The target is holo-[acyl-carrier-protein] synthase from Actinomycetota.

Target sequence: MIVGIGTDLVVIDRFEEMLARRPGIAQRLLTERELELSVESQAARFSAKEALAKALGSPGGMRWLDCEVVKTDDGVPSFVASGTVRARIEELGIERIHLSISHDGDYATTMVVCEK

Starting binder: DDDWDDDEDEGVPPEIWRMGRRVMDRAIAQLDTPDRRAARRLVYRAMKRQIREAYLLGRQFRSLQ

In silico complex, binder last:
Amino acid sequence: MIVGIGTDLVVIDRFEEMLARRPGIAQRLLTERELELSVESQAARFSAKEALAKALGSPGGMRWLDCEVVKTDDGVPSFVASGTVRARIEELGIERIHLSISHDGDYATTMVVCEK
Amino acid sequence: DDDWDDDEDEGVPPEIWRMGRRVMDRAIAQLDTPDRRAARRLVYRAMKRQIREAYLLGRQFRSLQ
């Protein structure tokens, strides 16, 4: 049963401009491992975290660093959740979280679907 | 009887809707549901609303405010 849905759209150049305008913000949004990636990959990962927050009902107090986007052995993106994010997932009784990311030109879009 | 391609939102470029559709279809393919057509309608409505809000209303990065 679907209990949460989130999607997000990022303009990669605008994400890069935001990072340049707000020094230090990337370290608040992305883990050290995520920061090693290209800016395009960083934008997509932040977009994925935005989509997850929406799927979880946009709760206050959710920390971005309590979530990391990783690739599985088969190259599929997924979340690793801890702290505030894991607590919300457990509160909602979510058993499965599906993440999908697509890139085209200067855009990335993401979709998160949470199931019980 | 797939109406997904009709462009109901004139303010969002068609390539963004195509990208969103690919993301939605991939997510739906992973769902454990006997009724994928009903799931698709639900996810499509949510995705359209959220992409429109992000693109047209300037809500990108609003969680950082």
């Amino acid at each position: 049963m679907i209990v949460g849905i989130g999607t997000d759209l990022v303009v990669i150049d605008r994400f890069e401009e935001m990072l340049a305008r707000r020094p230090g913000i990337a370290q608040r949004l992305l883990t050290e491992r995520e920061l090693e990636l290209s800016v395009e990959s960083q934008a997509a990962r932040f977009s994925a975290k935005e989509a997850l927050a929406k799927a979880l009902g946009s709760p206050g107090g959710m920390r971005w660093l309590d979530c990391e986007v990783v690739k599985t052995d088969d190259g599929v993106p997924s979340f690793v959740a801890s702290g505030t994010v894991r607590a919300r997932i457990e509160e909602l009784g979510i058993e499965r979280i599906h993440l999908s990311i697509s890139h085209d030109g200067d855009y990335a879009t993401t979709m998160v679907v949470c199931e019980k | 009887d797939d109406d997904w391609d009709d462009d109901e939102d004139e303010g969002v470029p068609p390539e963004i809707w195509r990208m969103g559709r690919r993301v939605m279809d991939r997510a739906i393919a992973q769902l454990d549901t006997p009724d994928r057509r009903a799931a698709r309608r639900l996810v499509y409505r949510a995705m359209k609303r959220q992409i429109r809000e992000a693109y047209l209303l300037g809500r990108q990065f609003r969680s950082l405010q």

All structures and effects described here are computed predictions, not experimental measurements.

## Variant 1: V43K

Is predicted binding preserved with V43K, a swap in the binder's second helix?

Result: No, it is predicted to fall. Neither this variant nor the starting design can be placed reliably on the target, so contacts cannot explain the cost of trading a small hydrophobic side chain for a long, charged one. The starting design remains the baseline.

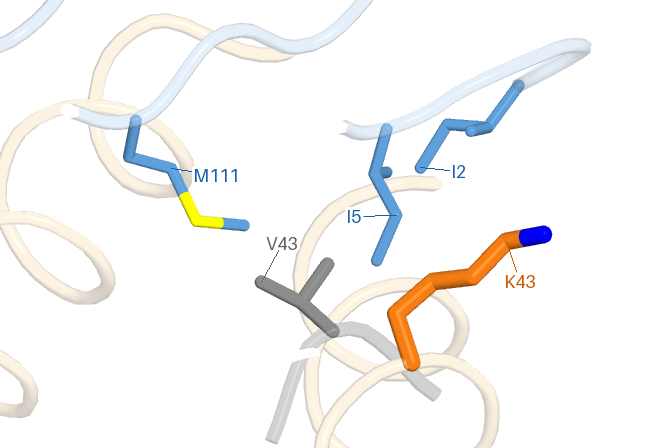
V43K near target Ile2, Ile5 and Met111, with the old side chain gray, the new one orange and target residues blue. Here and below, any dashes link polar atoms that lie close in one sampled model; the text goes by what most predictions agree on, which may be fewer bonds.

## Variant 2: M19Y and Q30T

Might M19Y and Q30T, both in the binder's first helix, be expected to weaken binding?

Result: Yes, poorer binding is expected. A flexible methionine becomes a bulky aromatic, and a glutamine becomes a shorter, branched threonine. The binder's placement is uncertain and the swaps come together, so neither can be singled out. Both are dropped.

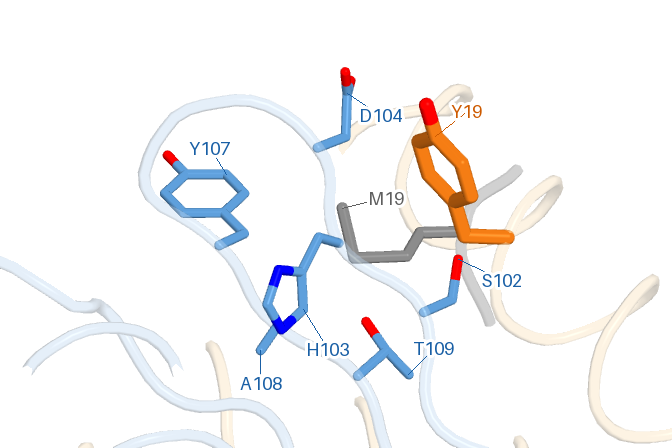
M19Y beside target Ser102, His103, Asp104 and Tyr107.

## Variant 3: Q30K and L31I

Does predicted affinity improve with Q30K in the binder's first helix and L31I in the loop that follows?

Result: No, predicted affinity is steady. One swap adds a positive charge and the other moves the branch in a hydrophobic side chain, but no dependable binding arrangement emerges. The baseline stays.

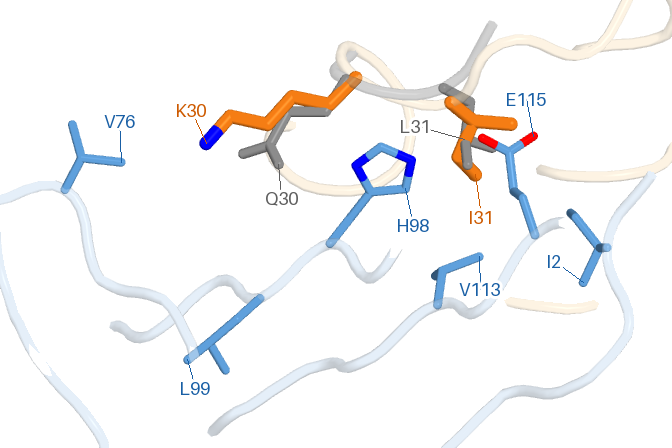
Q30K and L31I with target His98, Val113 and Glu115.

## Variant 4: I16V

Does I16V, in the binder's first helix, favour binding or disfavour it?

Result: Neither, the prediction suggests. Valine keeps isoleucine's branched, hydrophobic character with one carbon fewer. There are no trustworthy contacts to compare, and the swap is not kept.

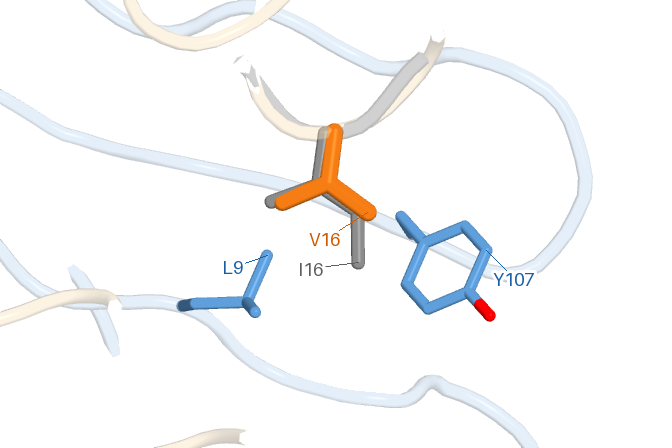
I16V near target Leu9 and Tyr107.

## Variant 5: M19F

Is modelled binding preserved when the binder's first helix carries M19F?

Result: No, modelled binding is reduced. With the complex still uncertain, no particular contact can be blamed. Since both side chains are hydrophobic, a rigid ring may simply fit less well than methionine's flexible chain. Binder Met19 stays.

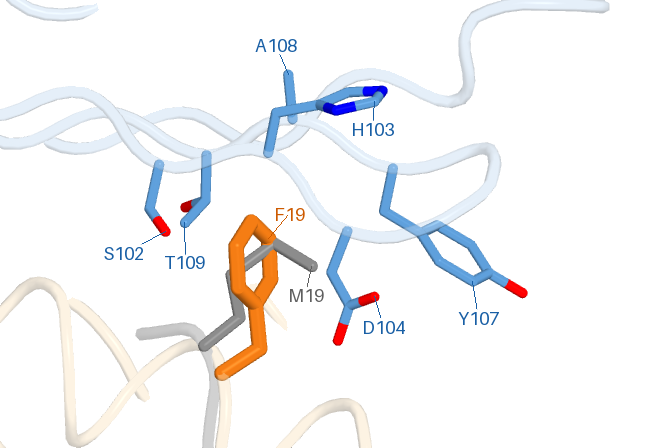
M19F among target Ser102, Asp104, Tyr107 and Thr109.

## Variant 6: L64I

Might L64I, in the binder's C-terminal loop, be expected to bind more poorly?

Result: No, predicted binding is similar. The side chain changes shape while keeping its size and hydrophobicity, and the binder's position remains unresolved. The baseline is unchanged.

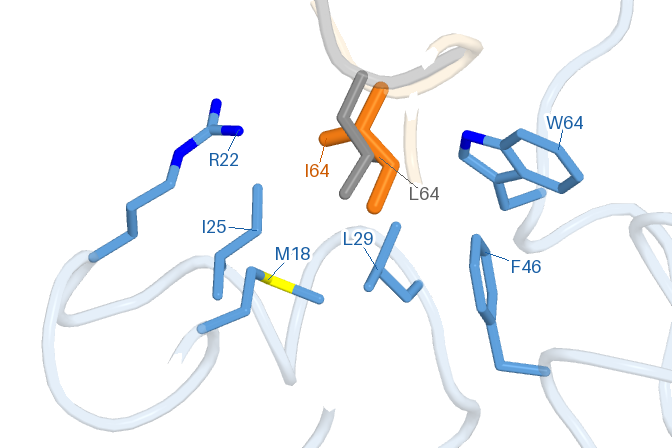
L64I with target Met18, Leu29, Phe46 and Trp64.

## Variant 7: A27V

Can A27V, in the binder's first helix, improve its affinity for the target?

Result: Yes, predicted affinity improves greatly. With alanine here the binder has no reliable placement, whereas it now settles with its Val27 against target His98, Ser100 and Val113, all in strands. Valine's two extra methyl groups plausibly fill space between helix and sheet that alanine cannot reach. This variant becomes the baseline.

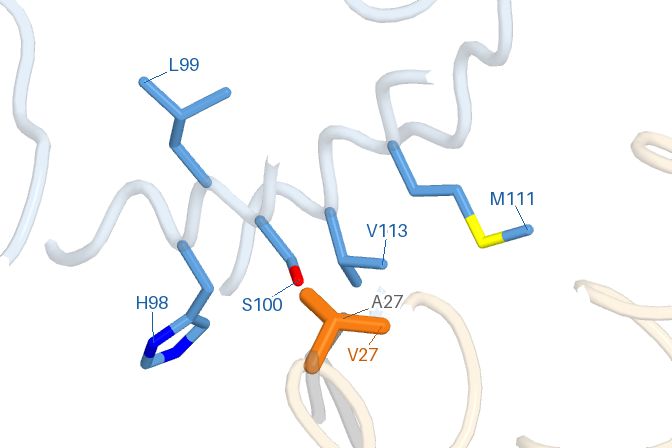
A27V facing target His98, Ser100, Met111 and Val113.

## Variant 8: R22K

Does R22K, in the binder's first helix, help binding or hinder it?

Result: Neither, by the prediction. Binder Arg22 hydrogen-bonds to target Ser102, which the shorter lysine only grazes. Nearby, binder Val23 loses a backbone hydrogen bond to target Ser100 but gains contact with target Ile101. Such shifts may offset one another, and the bond to Ser102 appears dispensable. The baseline keeps arginine.

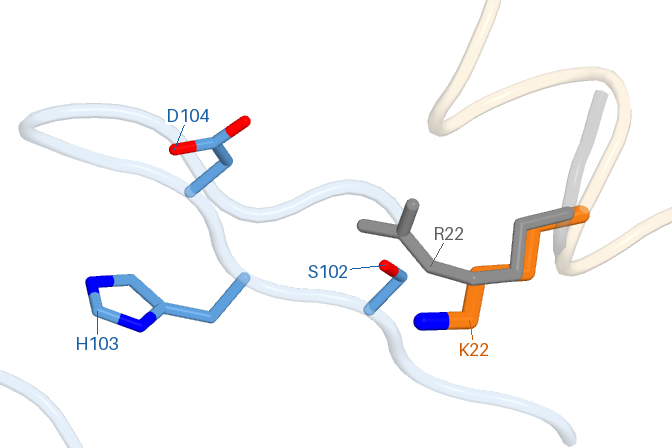
R22K beside target Ser102, His103 and Asp104.

## Variant 9: L31K

Is binding preserved with L31K, in the loop between the binder's helices?

Result: No, predicted binding falls sharply. Binder Leu31 rests against target His98, Val113 and Glu115, and with lysine there the binder can no longer be placed with confidence. A positive charge might seem a good match for the glutamate, but leucine's hydrophobic packing probably matters much more. Leucine is retained.

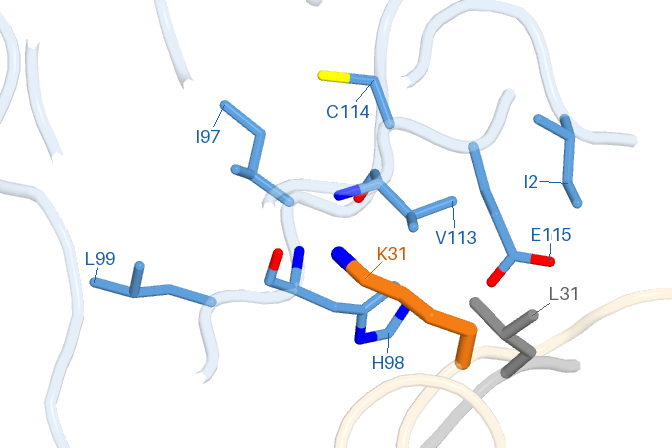
L31K laid onto the baseline's pose, near target Ile2, His98, Val113 and Glu115.

## Variant 10: E15R

Might E15R, a charge reversal in the binder's first helix, be expected to weaken binding?

Result: No, better binding is expected. Binder Glu15 has no consistent partner, while Arg15 lies against target Asp104, forming a salt bridge and a hydrogen bond to its backbone. Placing an opposite charge beside this aspartate likely explains the gain, even though binder Val23 and Thr33 lose backbone hydrogen bonds to target Ser100 and Glu115, respectively. E15R joins A27V in the baseline.

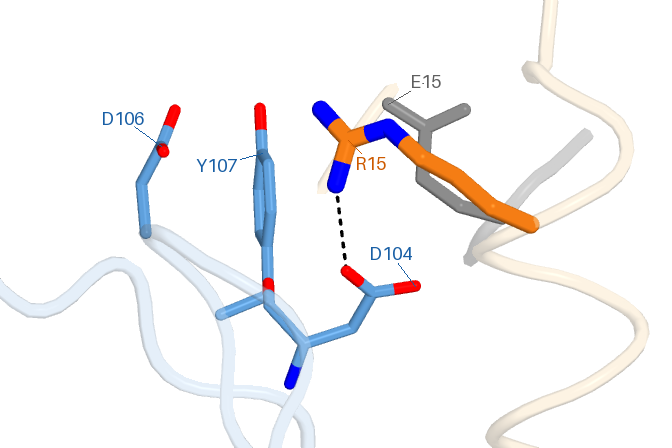
E15R with target Asp104, Asp106 and Tyr107.

## Variant 11: F61W and S63L

Do F61W and S63L, both in the binder's C-terminal loop, improve affinity?

Result: No, computed affinity is steady. Binder Phe61 only brushes target Arg14, whereas Trp61 lies against target Val10, Arg14, Phe15, Met18 and Phe46. Binder Leu63, unlike the serine it replaces, engages target Glu50 and Trp64, with a backbone hydrogen bond to the glutamate. The contacts do not explain why this extra packing brings no benefit. Neither swap is kept.

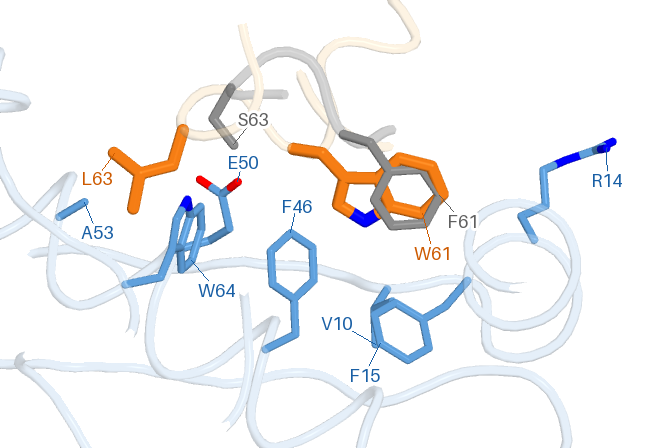
F61W and S63L among target Arg14, Phe15, Phe46, Glu50 and Trp64.

## Variant 12: Q60M and F61L

Do Q60M and F61L, in that same binder loop, favour binding or disfavour it?

Result: Neither, as modelled. Binder position 60 makes no lasting contact as glutamine or methionine, and Leu61 leans on target Arg14, which phenylalanine only skims. These positions may be too loosely engaged in this baseline for the swaps to matter. Both are set aside.

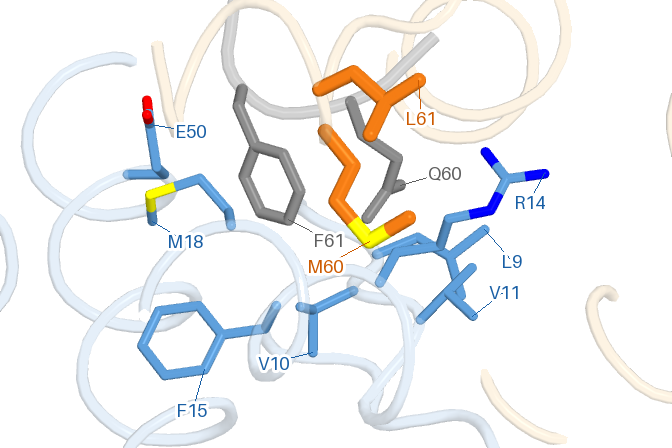
Q60M and F61L near target Val10, Val11, Arg14 and Phe15.

## Variant 13: M24A and D32K

Is binding preserved with M24A in the binder's first helix and D32K in its connecting loop?

Result: Preserved and improved, according to the prediction. Binder Lys32 keeps the backbone hydrogen bond that aspartate makes to target Glu115 and adds packing against target Arg96. Binder Ala24 gives up most of methionine's contact with target Met111, while binder Val23 and Thr33 recover their backbone hydrogen bonds to target Ser100 and Glu115.

Removing a negative charge near the glutamate may help, and so may a smaller side chain that lets the helix settle, but their contributions cannot be separated. Both swaps enter the baseline.

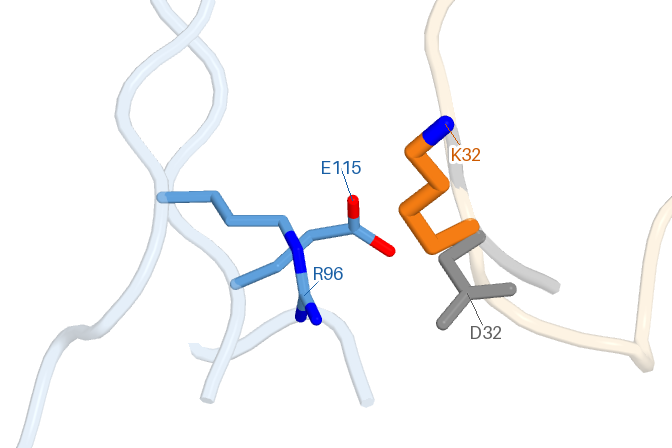
D32K beside target Arg96 and Glu115.

## Variant 14: G58Q

Might G58Q, in the loop after the binder's second helix, be expected to bind more poorly?

Result: Yes, weaker binding is expected. Binder Gly58 makes a backbone hydrogen bond to target Arg14. Glutamine instead touches target Val11 and Tyr107, hydrogen-bonding to the tyrosine. Meanwhile, binder Gln50 loses its hydrogen bond to target Lys54, and binder Gln60 loses one to the backbone of target Leu9. Glycine may permit a loop shape that supports those bonds, and it stays in the baseline.

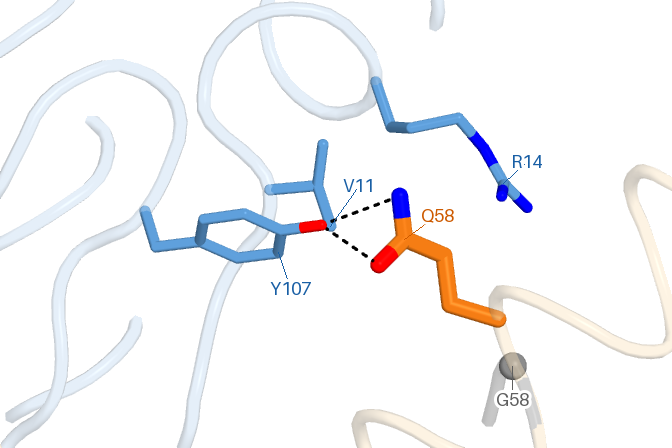
G58Q with target Val11, Arg14 and Tyr107.

## Variant 15: M19V and Q60V

Does affinity improve with M19V in the binder's first helix and Q60V in its C-terminal loop?

Result: No, predicted affinity drops. Binder Met19 spans target Ser102, His103, Asp104, Tyr107, Ala108 and Thr109, of which valine reaches only Asp104 and Tyr107. In this baseline, binder Gln60 hydrogen-bonds to the backbone of target Leu9 and Val11; valine touches both, but its side chain cannot form such bonds. Either loss could be responsible, and neither swap is kept.

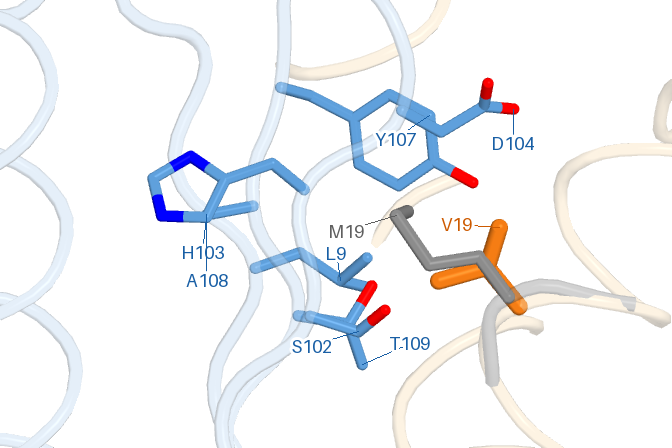
M19V among target Ser102, Asp104, Tyr107 and Thr109.

## Variant 16: A39V

Does A39V, in the binder's second helix, favour binding or disfavour it?

Result: Neither, it seems from the prediction. Binder Val39 sits against target Ile2, which alanine scarcely reaches. Binder Leu42 also gains contact with target Ile5, while binder Met19 loses touch with target Ala108. The added packing may be too peripheral to count, and the baseline keeps alanine.

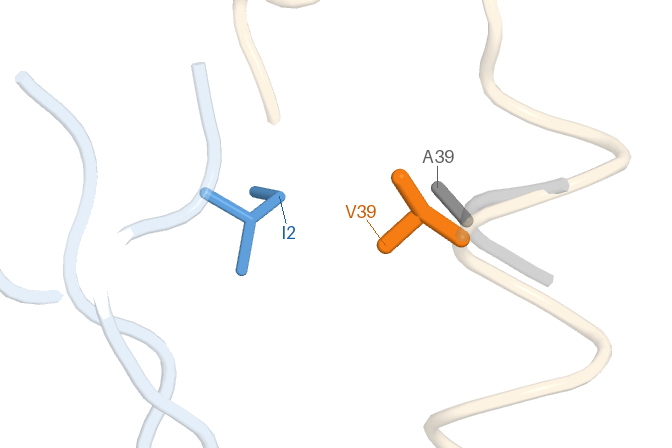
A39V next to target Ile2.

## Variant 17: L31K and F61W

Is binding preserved when L31K in the binder's connecting loop is paired with F61W in its C-terminal loop?

Result: No, predicted binding is greatly reduced. In the baseline, binder Leu31 contacts target Val113 and Glu115, and binder Phe61 nestles among target Val10, Arg14, Phe15 and Met18. The variant has no dependable placement. L31K is the likelier cause, since it has the same effect alone in variant 9, though F61W may contribute. Both are dropped.

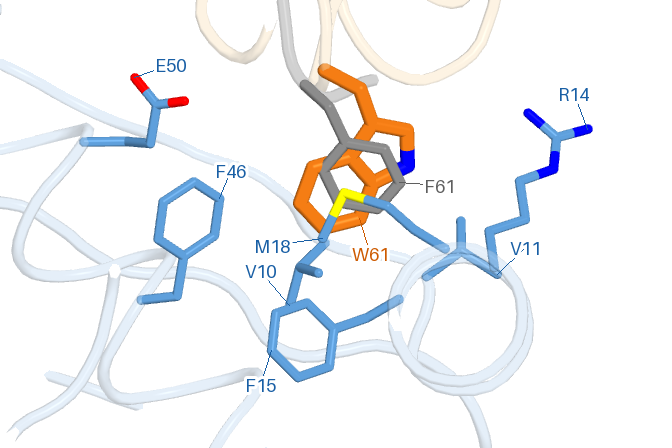
F61W near target Val10, Arg14, Phe15 and Met18.

## Variant 18: M19H and S63K

Might M19H in the binder's first helix, together with S63K in its C-terminal loop, be expected to weaken binding?

Result: Yes, poorer binding is expected. Binder His19 hydrogen-bonds to target Ser102 and the backbone of His103, but retains methionine's broad packing only at target Asp104. Binder Ser63 hydrogen-bonds to target Glu50 and touches target Trp64, whereas lysine finds no steady partner. The new polar bonds apparently do not repay these losses, though the cost cannot be assigned to one swap. The baseline stands.

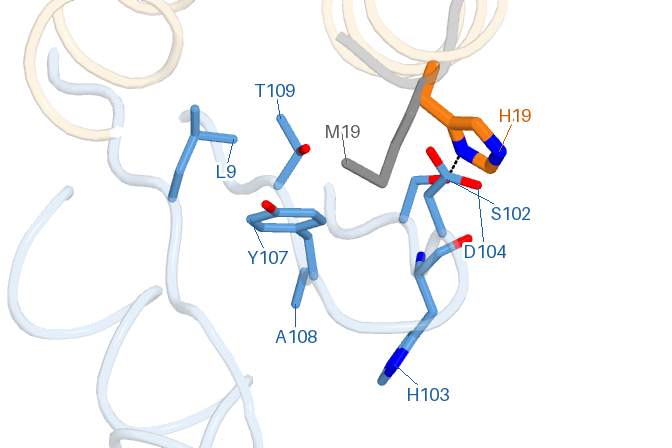
M19H beside target Ser102, His103, Asp104 and Tyr107.

## The best design

Which design comes out ahead? Variant 13 does, carrying E15R, M24A, A27V and D32K. It has a confidently modelled interface and is predicted to bind far better than the starting design.

Final binder: DDDWDDDEDEGVPPRIWRMGRRVADRVIAQLKTPDRRAARRLVYRAMKRQIREAYLLGRQFRSLQ

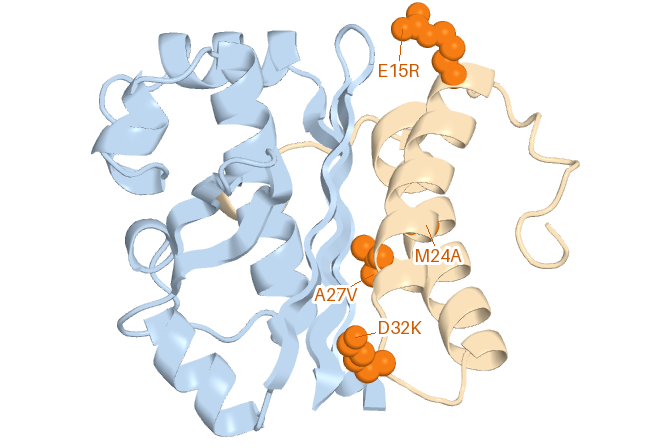
The whole final complex, with the target pale blue, the binder pale orange and side chains that differ from the start as orange spheres.

## What does this target want from a binder?

Above all, the predictions favour hydrophobic side chains against the target's strands around Met111 and Val113. Valine at binder position 27 brings the largest gain, and replacing binder Leu31 with lysine brings the largest losses. Binder Val23, Val43 and Met47 also cover this surface.

At binder position 19, they favour long, flexible methionine, which reaches across the target from Ser102 to Thr109. Every variant with a ring or a valine there fares worse, although only phenylalanine is tested alone. Arginine is favoured at binder position 15, opposite target Asp104. Binder Lys32, by target Glu115, and the small Ala24 are favoured as a pair.

In the binder's C-terminal loop, the predictions favour keeping Gly58. Hydrogen bonds from its neighbours Gln60 and Ser63 may also help, though that evidence comes from paired swaps, while binder Phe61 and Leu64 meet hydrophobic residues on the target's helices.

The changes to avoid in the binder are lysine at position 31 or 43, glutamine at 58, and rigid or short replacements for Met19. Extra bulk at 39, or at 61 and 63 together, adds contacts without improving predicted binding.